Mutating a minibinder against a bacterial diphosphokinase

The surface this binder covers is formed by the target's N-terminal segment, the sides of neighbouring strands and the loops beside them. It offers nonpolar side chains and exposed backbone, with arginines along one edge. The target is 2-amino-4-hydroxy-6-hydroxymethyldihydropteridine diphosphokinase from Actinomycetota, an enzyme of folate synthesis. All structures and binding effects described here are predicted by computation, and none has been measured.

Target sequence: MTARPVRVYLGLGSNLGDRLGHLTEAVARLARTPGLAVTRTSRVYETAPVGPPQPDYLNAVVEVITALDPKSVLELARRIEDEMGRERGERWGPRVIDIDVLLHGSARIDEPGLTVPHPRMHERAFVLVPLLELEADPVLPGGRSLGDVRLEAIGRSDVRLFAPALPIPPGATGSNARPRAGNDRRVGRARDTEGDRS

The starting 80-residue minibinder: MDFLDFLENNYDRQVSKGIPRSAAAKLAKFIIDKSKGNIEDNPEELIKVLKKKLKKVKDPDEREFLKDTIKDLEEEKKKQ

Co-folded model of the target and the binder:
Amino acid sequence: MTARPVRVYLGLGSNLGDRLGHLTEAVARLARTPGLAVTRTSRVYETAPVGPPQPDYLNAVVEVITALDPKSVLELARRIEDEMGRERGERWGPRVIDIDVLLHGSARIDEPGLTVPHPRMHERAFVLVPLLELEADPVLPGGRSLGDVRLEAIGRSDVRLFAPALPIPPGATGSNARPRAGNDRRVGRARDTEGDRS
Amino acid sequence: MDFLDFLENNYDRQVSKGIPRSAAAKLAKFIIDKSKGNIEDNPEELIKVLKKKLKKVKDPDEREFLKDTIKDLEEEKKKQ
């Protein structure tokens, strides 16, 4: 569904394989997606995962302009997550990329599988640190200012700068312009499946 | 001009003239697809694409909306 044009912030995360390459590929796919214009990206940060022992996450935030509603944006994000998993030869194991809808203009939605604003973003330094690079004072529906959050109280010291802002390639008119290229962003494992690109 | 400011102003003006919200939003999506947020790089190409679309559209409200949008872009181009 289409709606009044707004600014949307997407959170990116990866803790598997070529983490930086996965974030970079996710931005490229977002930039080629019809109905989205990627306008800015944050720098990339590294943090320890919450929960069971896992490799550290890389996180970044992407700013998008769109006239798509929150559900449509989420569906596009899910499609990118699924496609990147399949193209890496990973069956139904852990995803190589997480793409979360953090903010969608001033929208408030709480449906199964879709909560916007993201319900715990104000508690997560790995979300707020990159987000605040792009928007100095995000205000949640209901008036809560994210610019006033004391980052040290939610673990700012555990969020380390890792890399410069992710590049934004020029978007293509229309959708997928090309079958899967030989871009190697993984840790050098076998890449026996050259899935179709397109 | 900021790309989102342009889109919002254009959308809000069309809705205020009585153009259905769905039609105004579809044009916003079309502009996003064709410019990818970069009006300053290709204002002439976007204008050209919109003029081509105008030739195909028959709905009087959509035609007026396209004409207004083209005029806005031509005025923005002159400021550069």

On the binder's first helix, Phe3, Leu4, Leu7 and Tyr11 cover a patch around target Pro5 and Ile65, while binder Asp2, Glu8 and Asp12 pair with target arginines. The second helix sets Ile32 against target Leu36, Ala37 and Ile65 through Ala67. Each mutant is made from the best design so far, called the reference, and compared with it.

1. What does Y11F/A25E do to the starting design? It is predicted to be very harmful. Binder Tyr11, which lies against target Arg4 and Pro5, loses its hydroxyl, and the small Ala25 beside target Thr2 and Ala3 becomes larger and charged. The mutant cannot be placed reliably, so either change could be responsible.

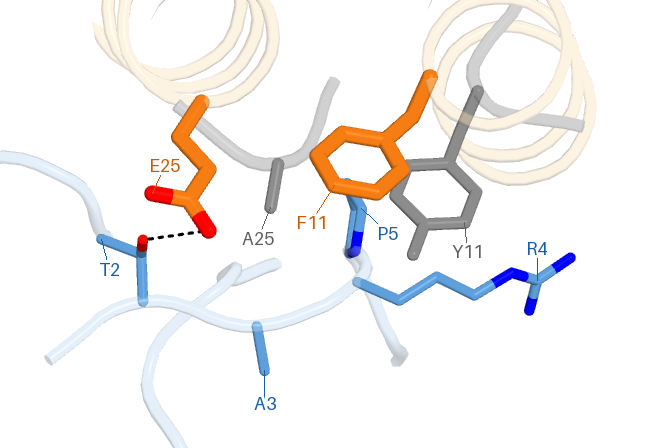
Y11F/A25E, with old side chains in gray, new ones in orange, and target Thr2, Ala3, Arg4 and Pro5 in blue. Only one of the repeated predictions is pictured each time, with dashes for its possible hydrogen bonds; the text follows the consensus of the predictions, so the two can differ.

2. How does K29Q/K36G fare? It is inferior by the score. Binder Gln29 still meets target Gly35 but lets go of Thr2 and Leu68. Binder Gly36 lacks the lysine's hydrogen bonds to the backbone of target Ala31, Thr33 and Leu36. The binder also shifts, and these effects cannot be separated.

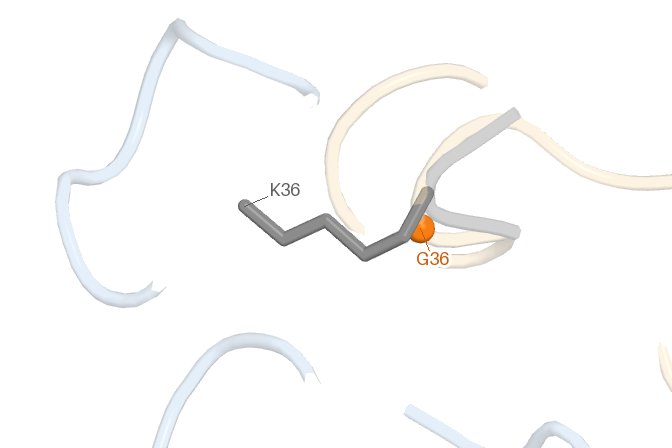
K36G, with the earlier binder superposed on the mutant's pose.

3. What comes of F3I/L7W/E8Y? The result is a large predicted loss. In the reference, binder Phe3 touches target Ile65, Leu7 touches target Pro5, and Glu8 pairs with target Arg4. New aromatic bulk may crowd this stretch, though no dependable pose emerges to confirm it.

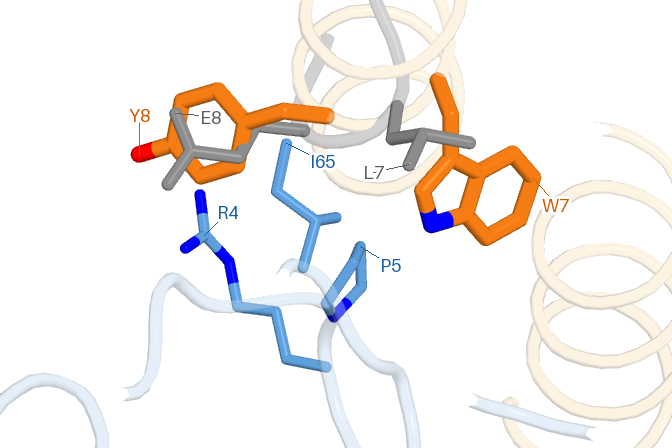
L7W/E8Y beside target Arg4, Pro5 and Ile65.

4. How does E8Q/S22A compare? It is superior by the score and becomes the reference. Binder Gln8 stays against target Arg4 but trades the salt bridge for a hydrogen bond to the backbone of target Pro5, which an amide can donate and a carboxylate cannot. That is a plausible cause, although binder position 22, which only grazes target Thr2 before and after, may also benefit from alanine's preference for helices.

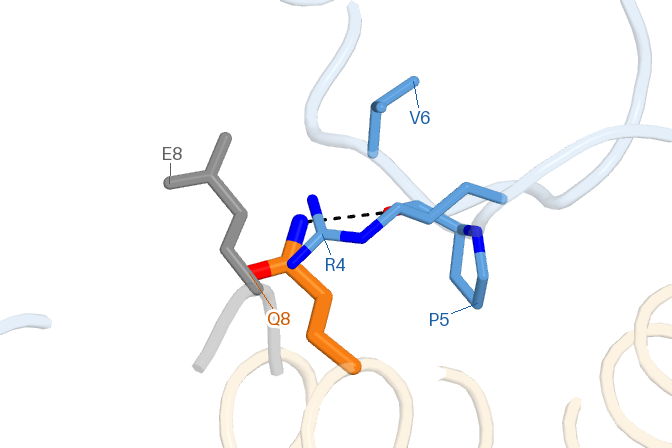
E8Q beside target Arg4, Pro5 and Val6.

5. What happens with M1Q/Y11F/A25R? This mutant is far inferior by the score and has no reliable pose. Binder Met1 has no lasting contact to lose, so suspicion falls on the missing Tyr11 hydroxyl and on fitting a long arginine beside target Thr2 and Ala3.

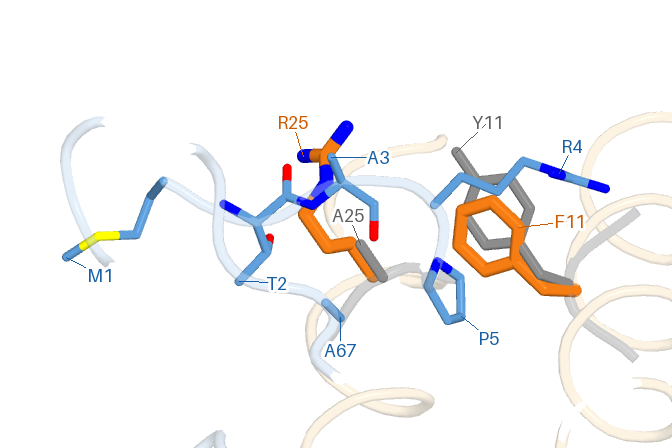
Y11F/A25R with target Met1 through Pro5 and Ala67.

6. What is the effect of A25Q/K26G/I32Q? It is predicted to be very harmful, and the binder's placement becomes uncertain. A polar amide probably suits target Leu36, Ala37 and Ile65 less well than binder Ile32 does. The mutant also enlarges Ala25 and puts a flexible glycine into its second helix.

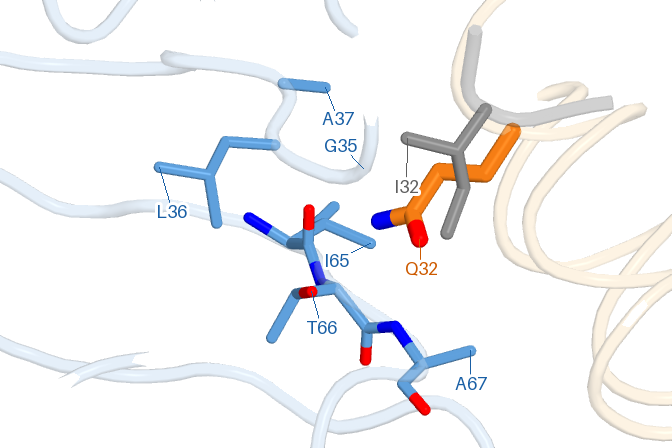
I32Q among target Gly35 through Ala37 and Ile65 through Ala67.

7. Where does K29Y/I32W/N38L land? It is a large predicted loss, with no trustworthy pose. Bulky rings replace binder Lys29, which lies on target Gly35 and Leu68, and nearby Ile32, perhaps holding the helix off the surface. The binder also gives up Asn38, which touches target Asn176.

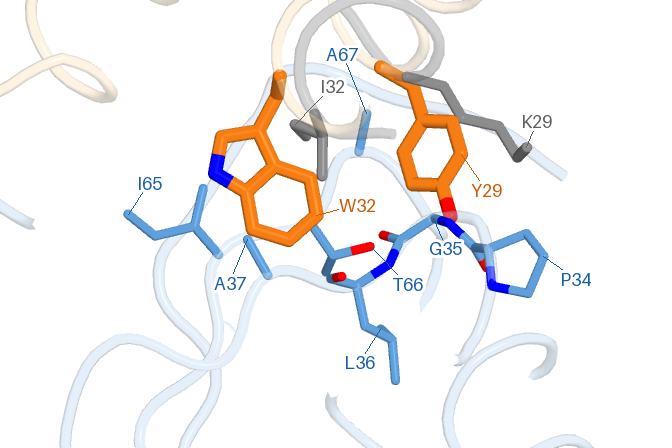
K29Y/I32W facing target Pro34 through Ala37 and Ile65 through Ala67.

8. What about I32V/D33E/N38P? It is far inferior by the score. Valine shortens binder Ile32, glutamate lengthens the Asp33 that hydrogen-bonds to the backbone of target Gly35, and proline constrains a binder loop. Exact reach may matter here, but the new contacts are too uncertain to tell.

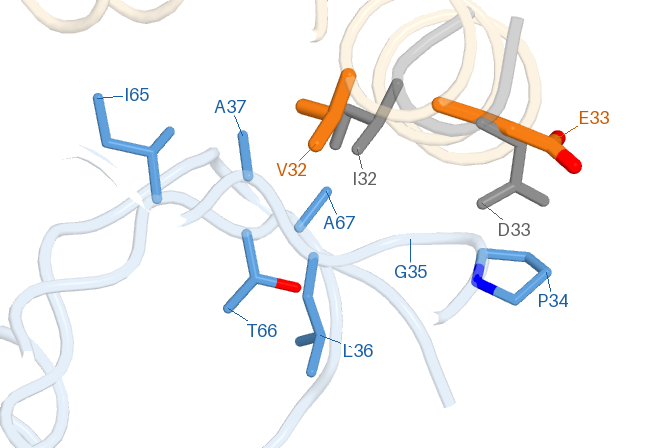
I32V/D33E facing target Pro34 through Ala37 and Ile65 through Ala67.

9. How does Q8E/K29E turn out? The pair is predicted to be very harmful. Binder Glu8 regains the salt bridge to target Arg4 at the expense of the bond to target Pro5. Binder Glu29 loses target Leu68 and merely brushes Gly35, suggesting that a shorter, acidic side chain cannot replace lysine's nonpolar stem.

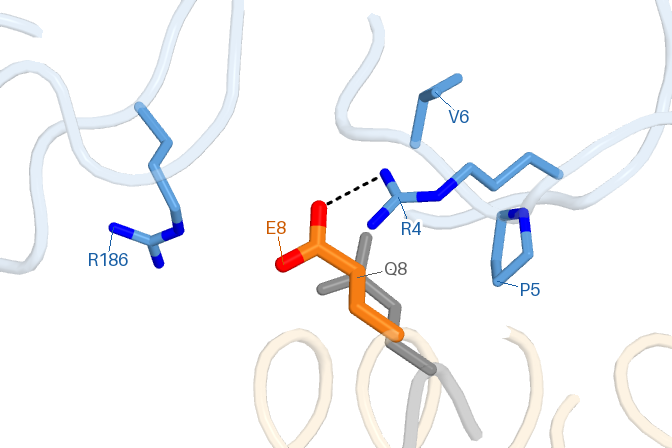
Q8E with target Arg4, Pro5, Val6 and Arg186.

10. What follows from L4I/A25K/K26R? It brings a large predicted loss. Binder Ile4 keeps leucine's partners, target Pro5, Val6, Arg7 and Ile65. Binder Lys25, however, leaves target Thr2 and Ala3 for Ala67, which binder Ile32 stops touching, and Arg26 finds no stable partner. Extra bulk at position 25 is a likely contributor.

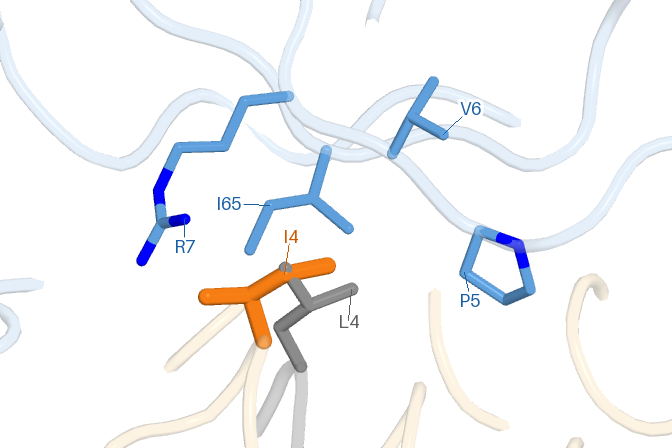
L4I against target Pro5, Val6, Arg7 and Ile65.

11. How does Q14A/K29M/K34M fare? It is a predicted gain, and all three mutations carry forward. Binder Met29 keeps target Gly35 and Leu68 and adds Ala67, a patch that plausibly suits a flexible, uncharged chain. Binder positions 14 and 34 make no consistent contact before or after, but could act indirectly. Elsewhere, target Ala3 passes from binder Ala25 to Tyr11, while binder Ala28 and Ile32 release target Pro5 and Ala67, respectively.

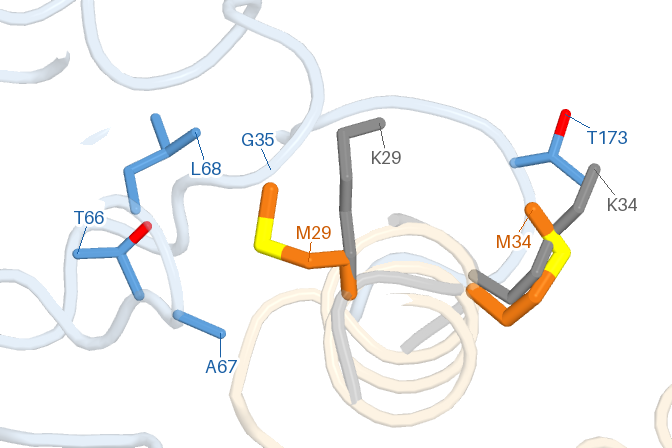
K29M/K34M with target Gly35, Thr66, Ala67, Leu68 and Thr173.

12. What does Q8E/M34E do? It is predicted to be harmful. Binder position 8 again swaps its hydrogen bond to target Pro5 for the Arg4 salt bridge, while binder position 34 stays out of regular contact. This points to the backbone bond as the more useful interaction, without isolating it.

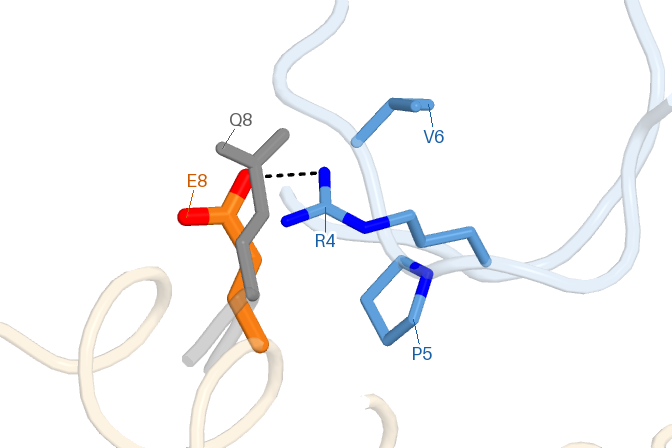
Q8E beside target Arg4, Pro5 and Val6.

13. How does L4E/Q8D/A22T compare? It is far inferior by the score and cannot be positioned with confidence. A charge replaces binder Leu4 against nonpolar target Pro5, Val6 and Ile65, probably a poor match, and binder Asp8 cannot donate glutamine's hydrogen bond. Binder Ala22 has little contact to lose.

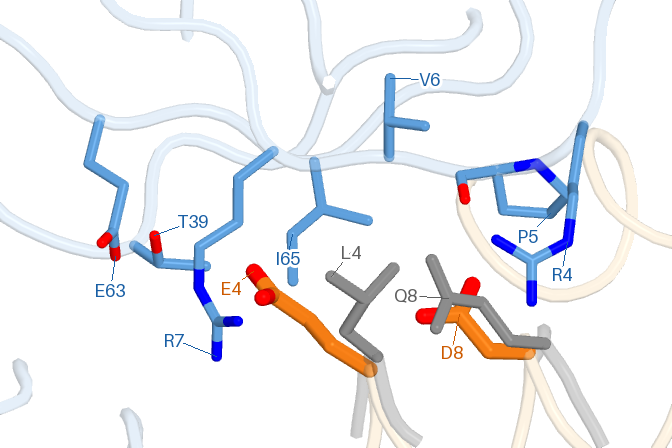
L4E/Q8D with target Arg4 through Arg7, Thr39, Glu63 and Ile65.

14. What comes of Q8E/Y11F/D33E? A large predicted loss follows. Binder Glu8 and Glu33 lack their predecessors' hydrogen bonds to the backbone of target Pro5 and Gly35, respectively. Binder Phe11 keeps target Arg4 and Pro5 but loses Ala3. Small deficits on both helices may add up.

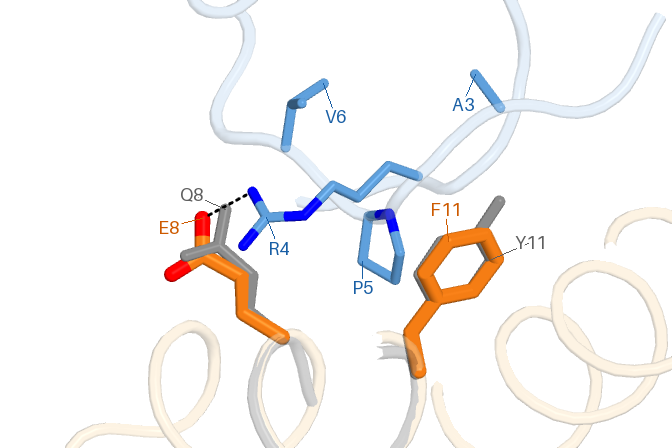
Q8E/Y11F along target Ala3, Arg4, Pro5 and Val6.

15. What happens with D2E/Q8E/M34K? The mutant is inferior by the score. Binder Glu2 preserves the salt bridge to target Arg7, and binder Lys34 has no regular partner. The visible difference is once more the exchange of the bond to target Pro5 for the Arg4 salt bridge, strengthening the case for binder Gln8.

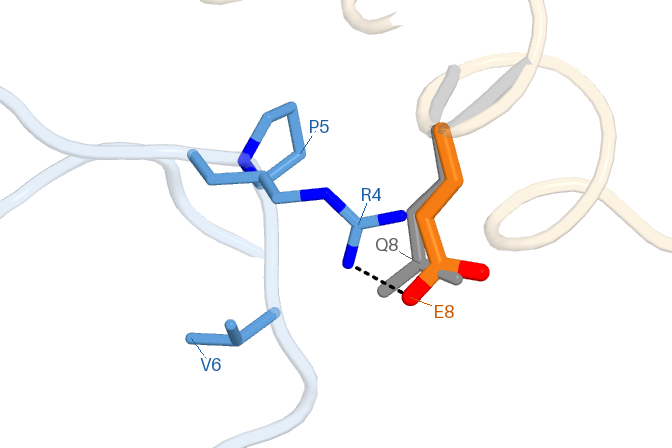
Q8E next to target Arg4, Pro5 and Val6.

16. What is the effect of N10Q/K26N/K36G? It is predicted to be helpful, and this mutant becomes the reference. Binder Gly36 gives up target Ala172 and the backbone bonds to Ala31, Thr33 and Leu36. Binder Gln10 makes no lasting contact, Asn26 skims target Thr2, and Tyr11 loses target Ala3. Binder Asp33 gains a backbone hydrogen bond to target Thr173, perhaps because glycine lets the target's C-terminal region approach, but the contacts explain the gain only partly.

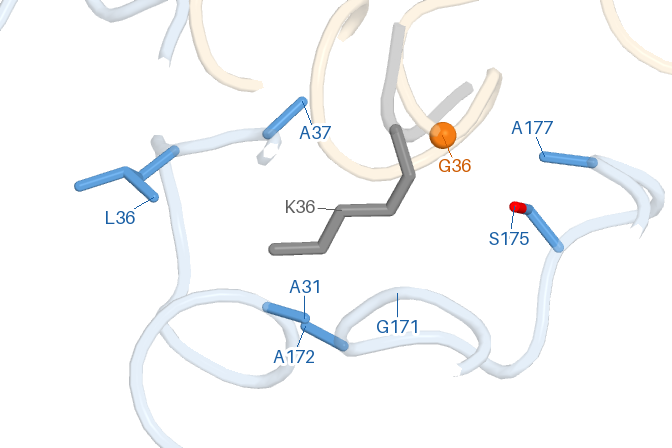
K36G with target Ala31, Leu36, Ala37, Ala172, Ser175 and Ala177.

17. How does M29H/S35N turn out? It is a predicted loss. Binder His29 keeps target Gly35 and Leu68 but exchanges Ala67 for Thr2, and binder position 35 remains in only faint contact. New contacts elsewhere, including a hydrogen bond from binder Asn26 to target Thr2, do not compensate. A polar ring may fit this patch less well than methionine.

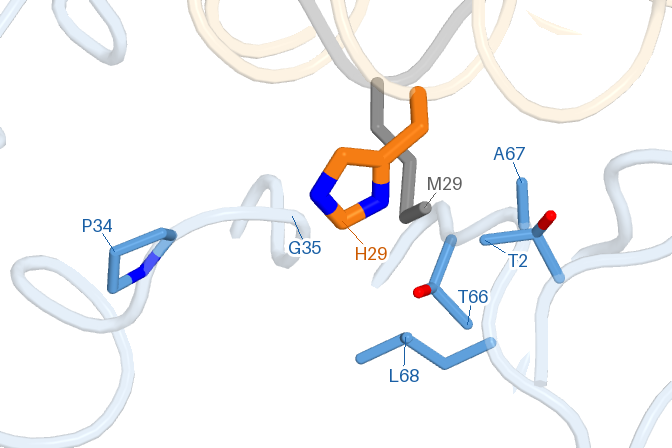
M29H with target Thr2, Pro34, Gly35 and Thr66 through Leu68.

The best design overall is mutant 16, which carries E8Q/N10Q/Q14A/S22A/K26N/K29M/K34M/K36G. It is far superior to the start by the score. Its confidently modelled interface also includes binder Met34 against target Thr173, and salt bridges from binder Asp41 to target Arg178 and from binder Asp2 to target Arg185.

Final sequence: MDFLDFLQNQYDRAVSKGIPRAAAANLAMFIIDMSGGNIEDNPEELIKVLKKKLKKVKDPDEREFLKDTIKDLEEEKKKQ

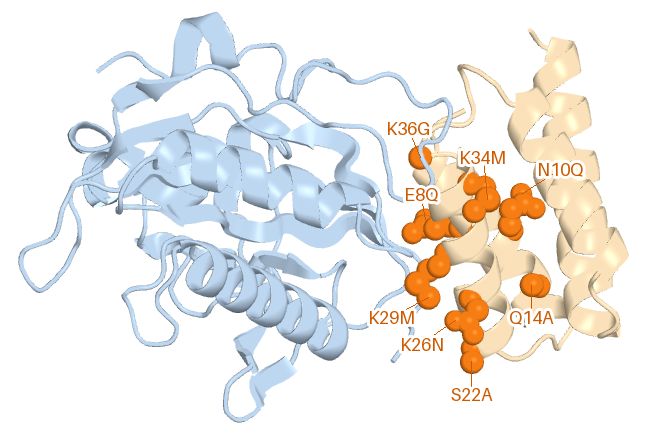
The final complex, with the target in pale blue, the binder in pale orange and side chains that differ from the start as orange spheres.

Because the mutations always come in groups, preferences at single positions are inferences. The predictions favor a nonpolar binder face: Phe3, Leu4 and Leu7 over target Pro5 and Ile65, Ile32 between target Leu36 and Ile65, and a flexible Met29 reaching target Ala67 and Leu68. Around that face, they favor binder Gln8 and Asp33 hydrogen-bonding to the target's backbone, tyrosine at 11, a small alanine at 25, and acids at 2, 12 and 41 facing target arginines. Glycine at binder position 36 appears in both a predicted loss and a predicted gain, so its own value is unsettled.

The designs they disfavor put a charge at binder position 4, an acid at 8 or 29, phenylalanine at 11, a long side chain at 25 or a longer acid at 33, or change the size or polarity of Ile32.